Target, the transcriptional coactivator p15 (PC4) C-terminal domain-containing protein from Candidatus Bipolaricaulota: MDNERVIVEFERGAGQKVVVRQTEFRGKAYLDLRQFFQGDDGQWLPTKKGVSLPWELRAALIEALQKEEP

Starting antibody Fv: VH: QVQLQQSGPRLVRPSQTLSLTCAISGDSVSAPGKTWSWIRQSPSRGLEWLGRTLYYGQWENDYAVSVKSRITVNPDTSRNQFTLQLNSVTPEDTALYYCARGTLTGPFGHEYFAYWGQGTLVTVSS VL: QSALTQPASVSGSPGQSITISCTGTSSILGDKGAVSWYQQHPDKAPKVLLYEDDKRPSGVSSRFSGSKSGNTASLTISGLQAEDQADYHCSSDAPGNTIVFGGGTKLTVL

The site spans strands carrying F25, Y30, F37, L45 and P46, and loops carrying T47 and the basic R26, K48 and K49. Target residues have no prefix; H: and L: mark the antibody's heavy and light chains, each numbered sequentially. All structures and outcomes here are computed, not measured. Each mutant is made from the best design so far, the template.

## Mutant 1

H:Y56 rests on F37 and T47, while L:K32 touches Y30 and hydrogen-bonds to the S52 backbone. Does H:Y56E/L:K32N outperform the template?

Prediction: No, they perform alike.

Glutamate keeps the packing and bonds to the K48 backbone, while asparagine loses the S52 bond. Gain and loss may cancel.

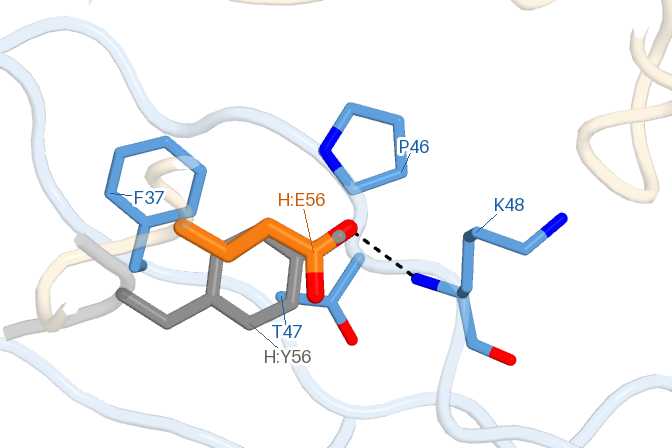
H:Y56E, with the old side chain gray, the new one orange, and target F37, T47 and K48 blue. These views use one predicted model apiece and draw its polar contacts as dashes; only those that persist from model to model count as bonds in the text.

## Mutant 2

H:P32 lies against F37 and G39, and H:L104 against K48. Does H:P32D/H:L104V improve binding?

Prediction: No, it is a regression.

Valine still reaches K48. Aspartate meets F37 and L45 but sits near D41, so charge repulsion may contribute.

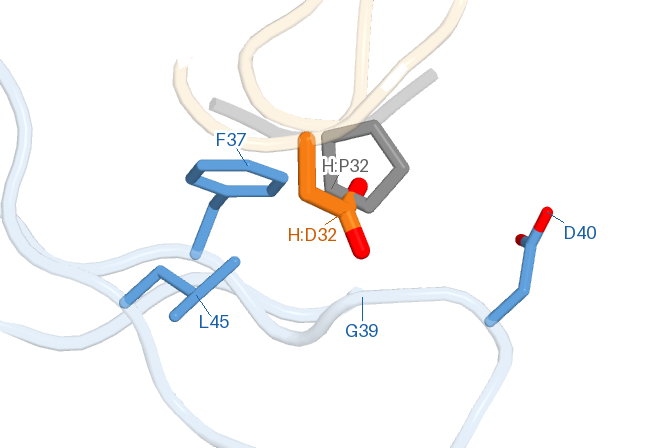
H:P32D with target F37, G39, D40 and L45.

## Mutant 3

H:F108 nestles among T23, F25, Y30, D32, R34 and S52; L:K32 contacts Y30 and S52. Is H:F108V/L:K32R a stronger binder or a weaker one?

Prediction: A far weaker one.

Valine retains only R34, and arginine gives up the S52 hydrogen bond. A short, branched side chain probably fills the space at H:108 poorly.

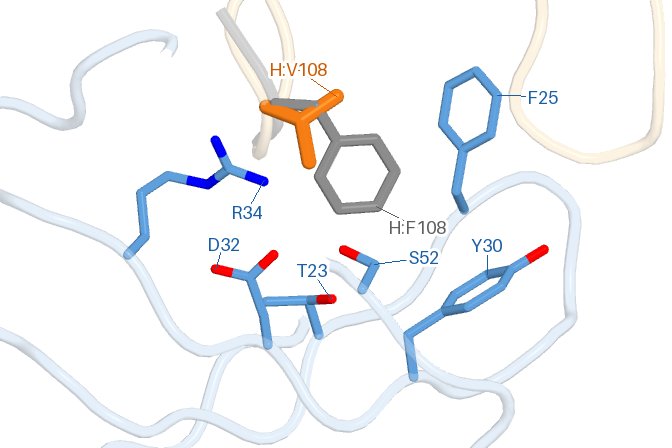
H:F108V with target F25, Y30, R34 and S52.

## Mutant 4

H:L104 touches K48, while L:D31 forms a salt bridge with K28 and a backbone hydrogen bond to R26. Does H:L104W/L:D31W outperform the template?

Prediction: No, it underperforms badly.

Both tryptophans find packing partners, but the L:D31 links disappear and L:K32 loses Y30 and S52. Added bulk seems a poor trade for these polar interactions.

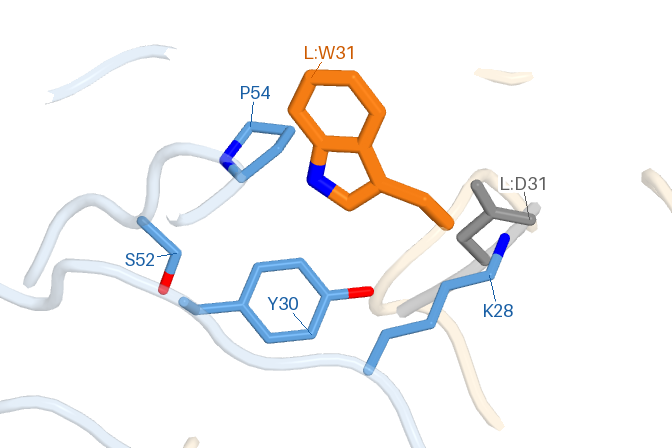
L:D31W with target K28, Y30, S52 and P54.

## Mutant 5

H:Y55 grazes F37. H:P107 rests on T23 and F25, with backbone bonds to R21 and R34. Is H:Y55M/H:P107E an improvement?

Prediction: No, a step back.

Methionine makes no lasting contact. Glutamate pairs with R21 and bonds to T23, but losing F25 and R34 and approaching the acidic E4 may cost more.

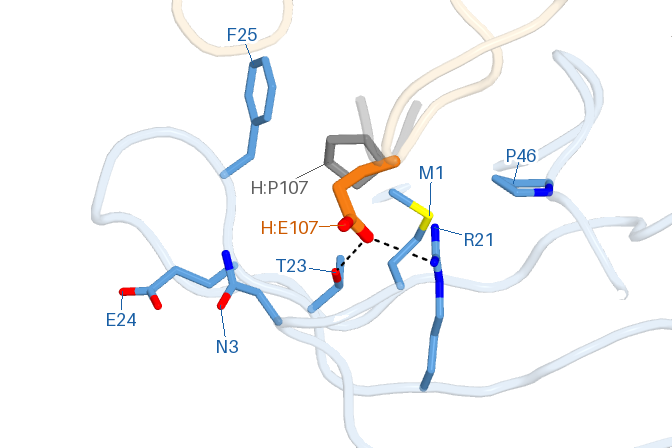
H:P107E with target M1, R21, T23 and F25.

## Mutant 6

H:G33 brushes F37 and L45, and H:P107 sits on T23 and F25. Which describes H:G33Y/H:P107E, stronger or weaker?

Prediction: Weaker than the template.

Tyrosine settles against L45 and P46, while glutamate again lies near E4. The shared substitution casts suspicion on H:P107E, though it is never tested alone.

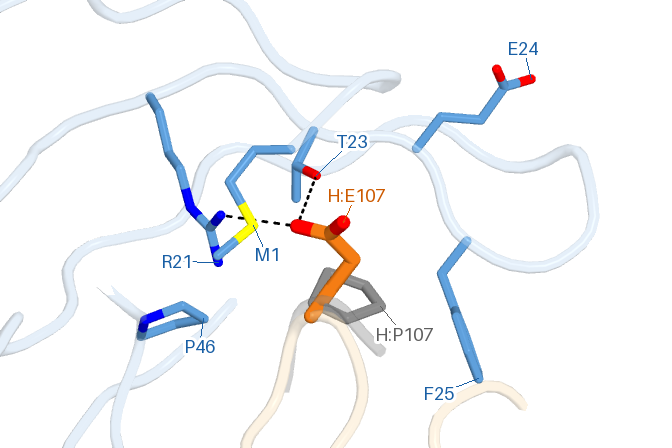
H:P107E with target R21, T23, F25 and P46.

## Mutant 7

H:Y56 covers F37 and T47, and H:F108 occupies the patch around F25 and Y30. Does H:Y56V/H:F108I outperform the template?

Prediction: No, it falls far short.

No reliable bound structure emerges, so contacts cannot explain this. Isoleucine, like valine, branches close to the backbone, which may not suit H:108.

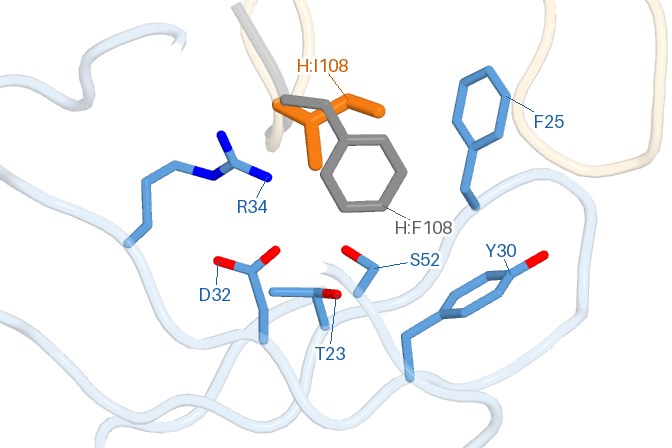
H:F108I with target F25, Y30, R34 and S52.

## Mutant 8

H:G33 skims F37 and L45, and H:G109 makes a backbone bond to K48. Does H:G33L/H:G109L improve binding?

Prediction: Yes, an improvement, and it becomes the template.

H:L109 keeps the bond and adds packing along P46, T47 and K48, while H:L33 only brushes L45 and P46. The contacts suggest H:109 contributes more, but the substitutions are not separated.

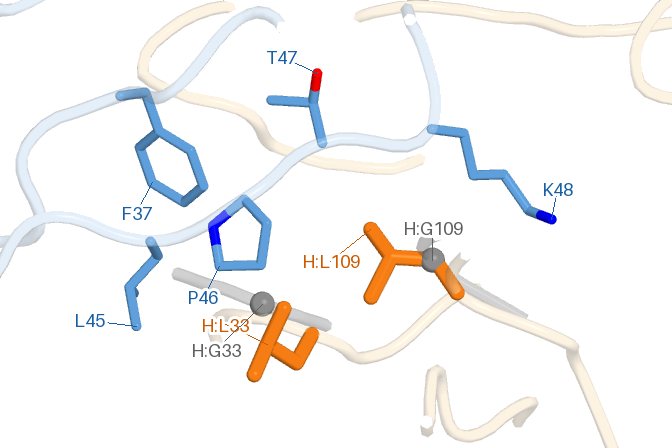
H:G109L and H:G33L with target L45, P46, T47 and K48.

## Mutant 9

H:A114 has no consistent target contact, and L:D53 forms a salt bridge with R26. Is H:A114D/L:D53V stronger or weaker?

Prediction: Stronger, so both substitutions carry forward.

Valine lies against R26, and neighbouring L:D54 takes over the salt bridge, plausibly satisfying both the arginine's hydrocarbon stem and its charged tip. H:D114 stays off the target, so any contribution is probably indirect.

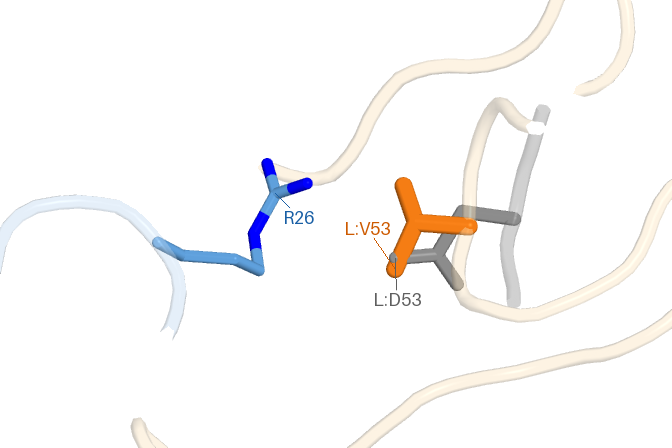
L:D53V with target R26.

## Mutant 10

H:Y56 now touches F37 and T47 and bonds to the K48 backbone; H:F108 touches F25, Y30 and S52. Does H:Y56E/H:F108M outperform the template?

Prediction: Yes, it does, and it becomes the new template.

Glutamate preserves the tyrosine's contacts, and nearby H:L54 and H:Y55 gain packing on K48 and F37 respectively. Methionine keeps F25 and Y30. An acid may suit the basic loop, and a flexible chain the aromatic rings; either could explain the gain.

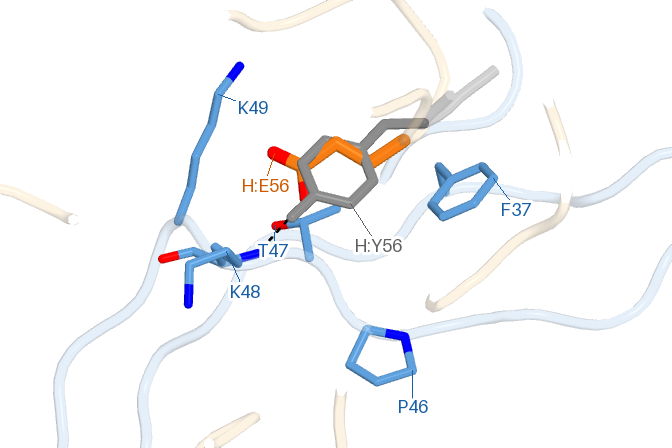
H:Y56E with target F37, T47, K48 and K49.

## Mutant 11

H:E56 engages F37, T47 and the K48 backbone, while L:N97 scarcely reaches K48. Is H:E56R/L:N97T an improvement?

Prediction: No, a large regression.

Arginine loses the backbone bond and brings positive charge beside K49, while H:R52, H:L54 and H:Y55 lose their packing. Threonine makes no stable contact. Repulsion from the basic loop is a likely contributor.

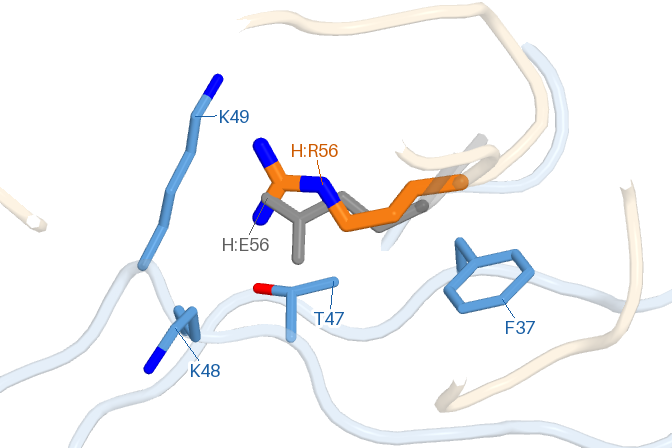
H:E56R with target F37, T47, K48 and K49.

## Mutant 12

H:E56 bonds to the backbone of K48, and H:L104 leans on the same lysine. Does H:E56Q/H:L104S bind more strongly or more weakly?

Prediction: Neither; it binds about equally, and the template stays.

Glutamine preserves the glutamate's contacts, and serine hydrogen-bonds to K48. Negative charge at H:56 therefore seems optional.

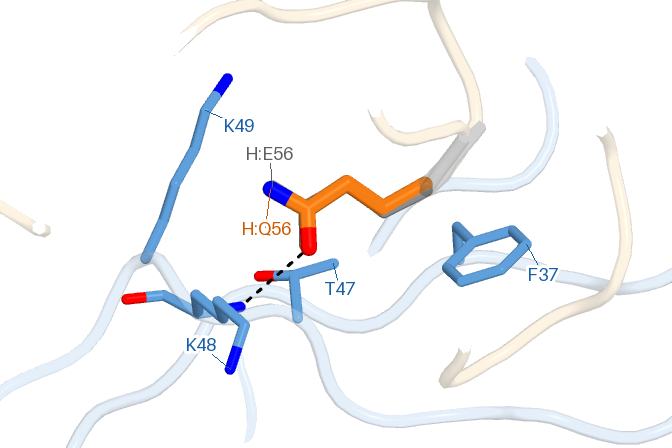
H:E56Q with target F37, T47, K48 and K49.

## Mutant 13

H:Y55 rests on F37, and L:G33 grazes F25. Does H:Y55N/L:G33S outperform the template?

Prediction: No, they perform alike.

Both new residues touch those partners only lightly, suggesting that the ring at H:55 is dispensable.

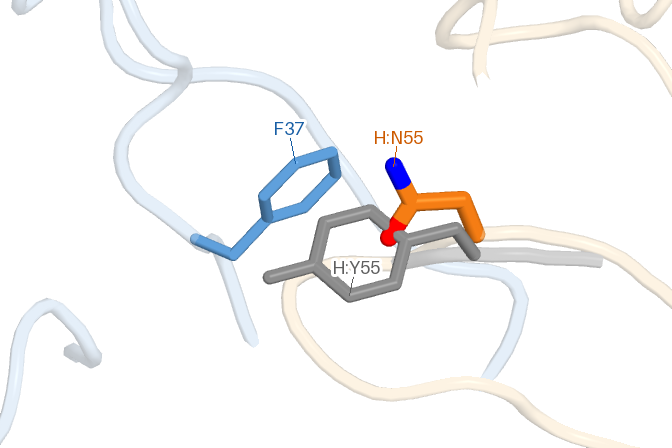
H:Y55N with target F37.

## Mutant 14

H:R52 presses against K48 despite their like charges, and L:D54 pairs with R26. Does H:R52L/L:D54N improve binding?

Prediction: No, it is neither better nor worse.

The R26 salt bridge goes, and K48 exchanges L:D93 for H:D62 as a partner. Relief from repulsion may offset the lost contacts.

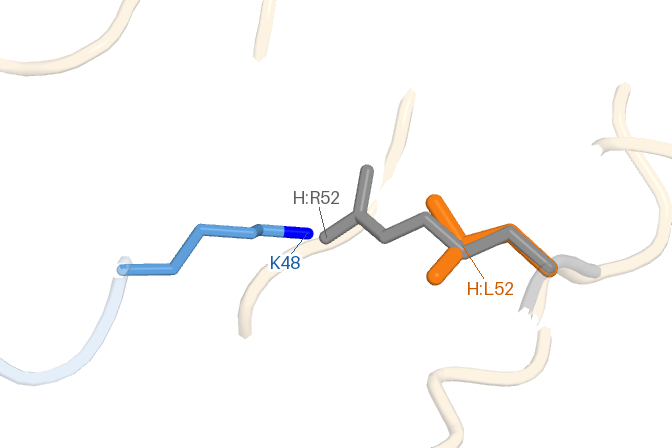
H:R52L with target K48.

## Mutant 15

H:G57 just reaches F37, and H:H110 lies on F25. Is H:G57M/H:H110Y a stronger binder or a weaker one?

Prediction: A weaker one.

Methionine meets F37 and tyrosine meets F25, but H:Y55 and H:M108 lose those respective contacts. The larger residues may be displacing their neighbours.

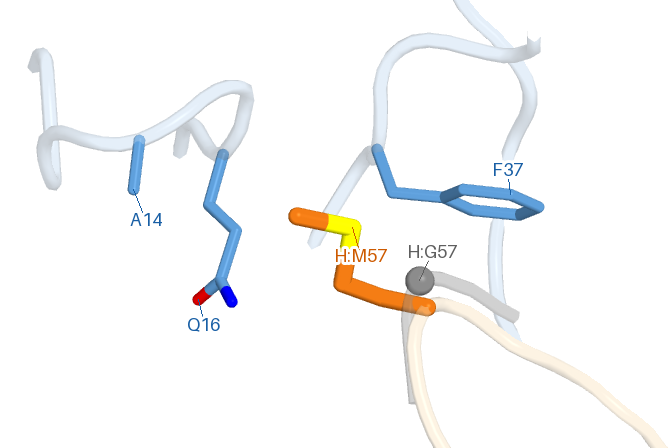
H:G57M with target A14, Q16 and F37.

## What does this target want?

The best design is mutant 10, predicted to bind far better than the start. Altogether it carries H:G33L/H:Y56E/H:F108M/H:G109L/H:A114D/L:D53V.

Its sequence: VH: QVQLQQSGPRLVRPSQTLSLTCAISGDSVSAPLKTWSWIRQSPSRGLEWLGRTLYEGQWENDYAVSVKSRITVNPDTSRNQFTLQLNSVTPEDTALYYCARGTLTGPMLHEYFDYWGQGTLVTVSS VL: QSALTQPASVSGSPGQSITISCTGTSSILGDKGAVSWYQQHPDKAPKVLLYEVDKRPSGVSSRFSGSKSGNTASLTISGLQAEDQADYHCSSDAPGNTIVFGGGTKLTVL

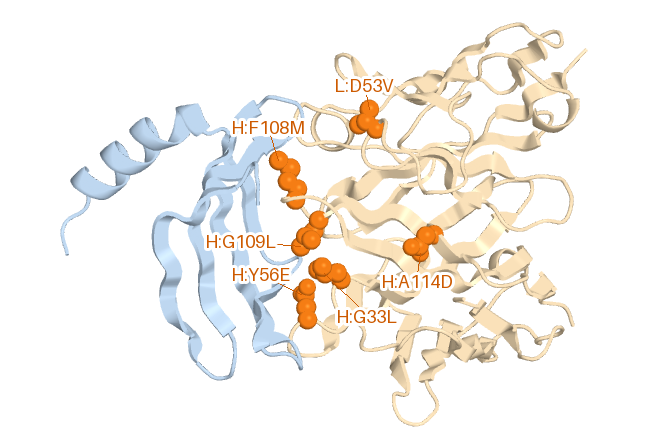
The final complex, with the target pale blue, the binder pale orange and side chains that differ from the start as orange spheres.

Because substitutions come in pairs, preferences at single positions are inferences. The predictions favor a hydrophobic heavy-chain CDR3: proline at H:107 beside T23, methionine or phenylalanine at H:108 against F25 and Y30, and leucine at H:109 along P46 to K48, accompanied by leucine at H:33 in CDR1.

Around that core, they favor partners for the target's basic residues: glutamate or glutamine at H:56 for the K48 backbone, aspartate at L:31 for K28, and valine at L:53 with aspartate at L:54 for R26. They disfavor valine or isoleucine at H:108, arginine at H:56, tryptophan at L:31, and added bulk at H:57 and H:110 together. Even on this basic surface, they argue against acids at H:32 and H:107, where the target has acids of its own nearby.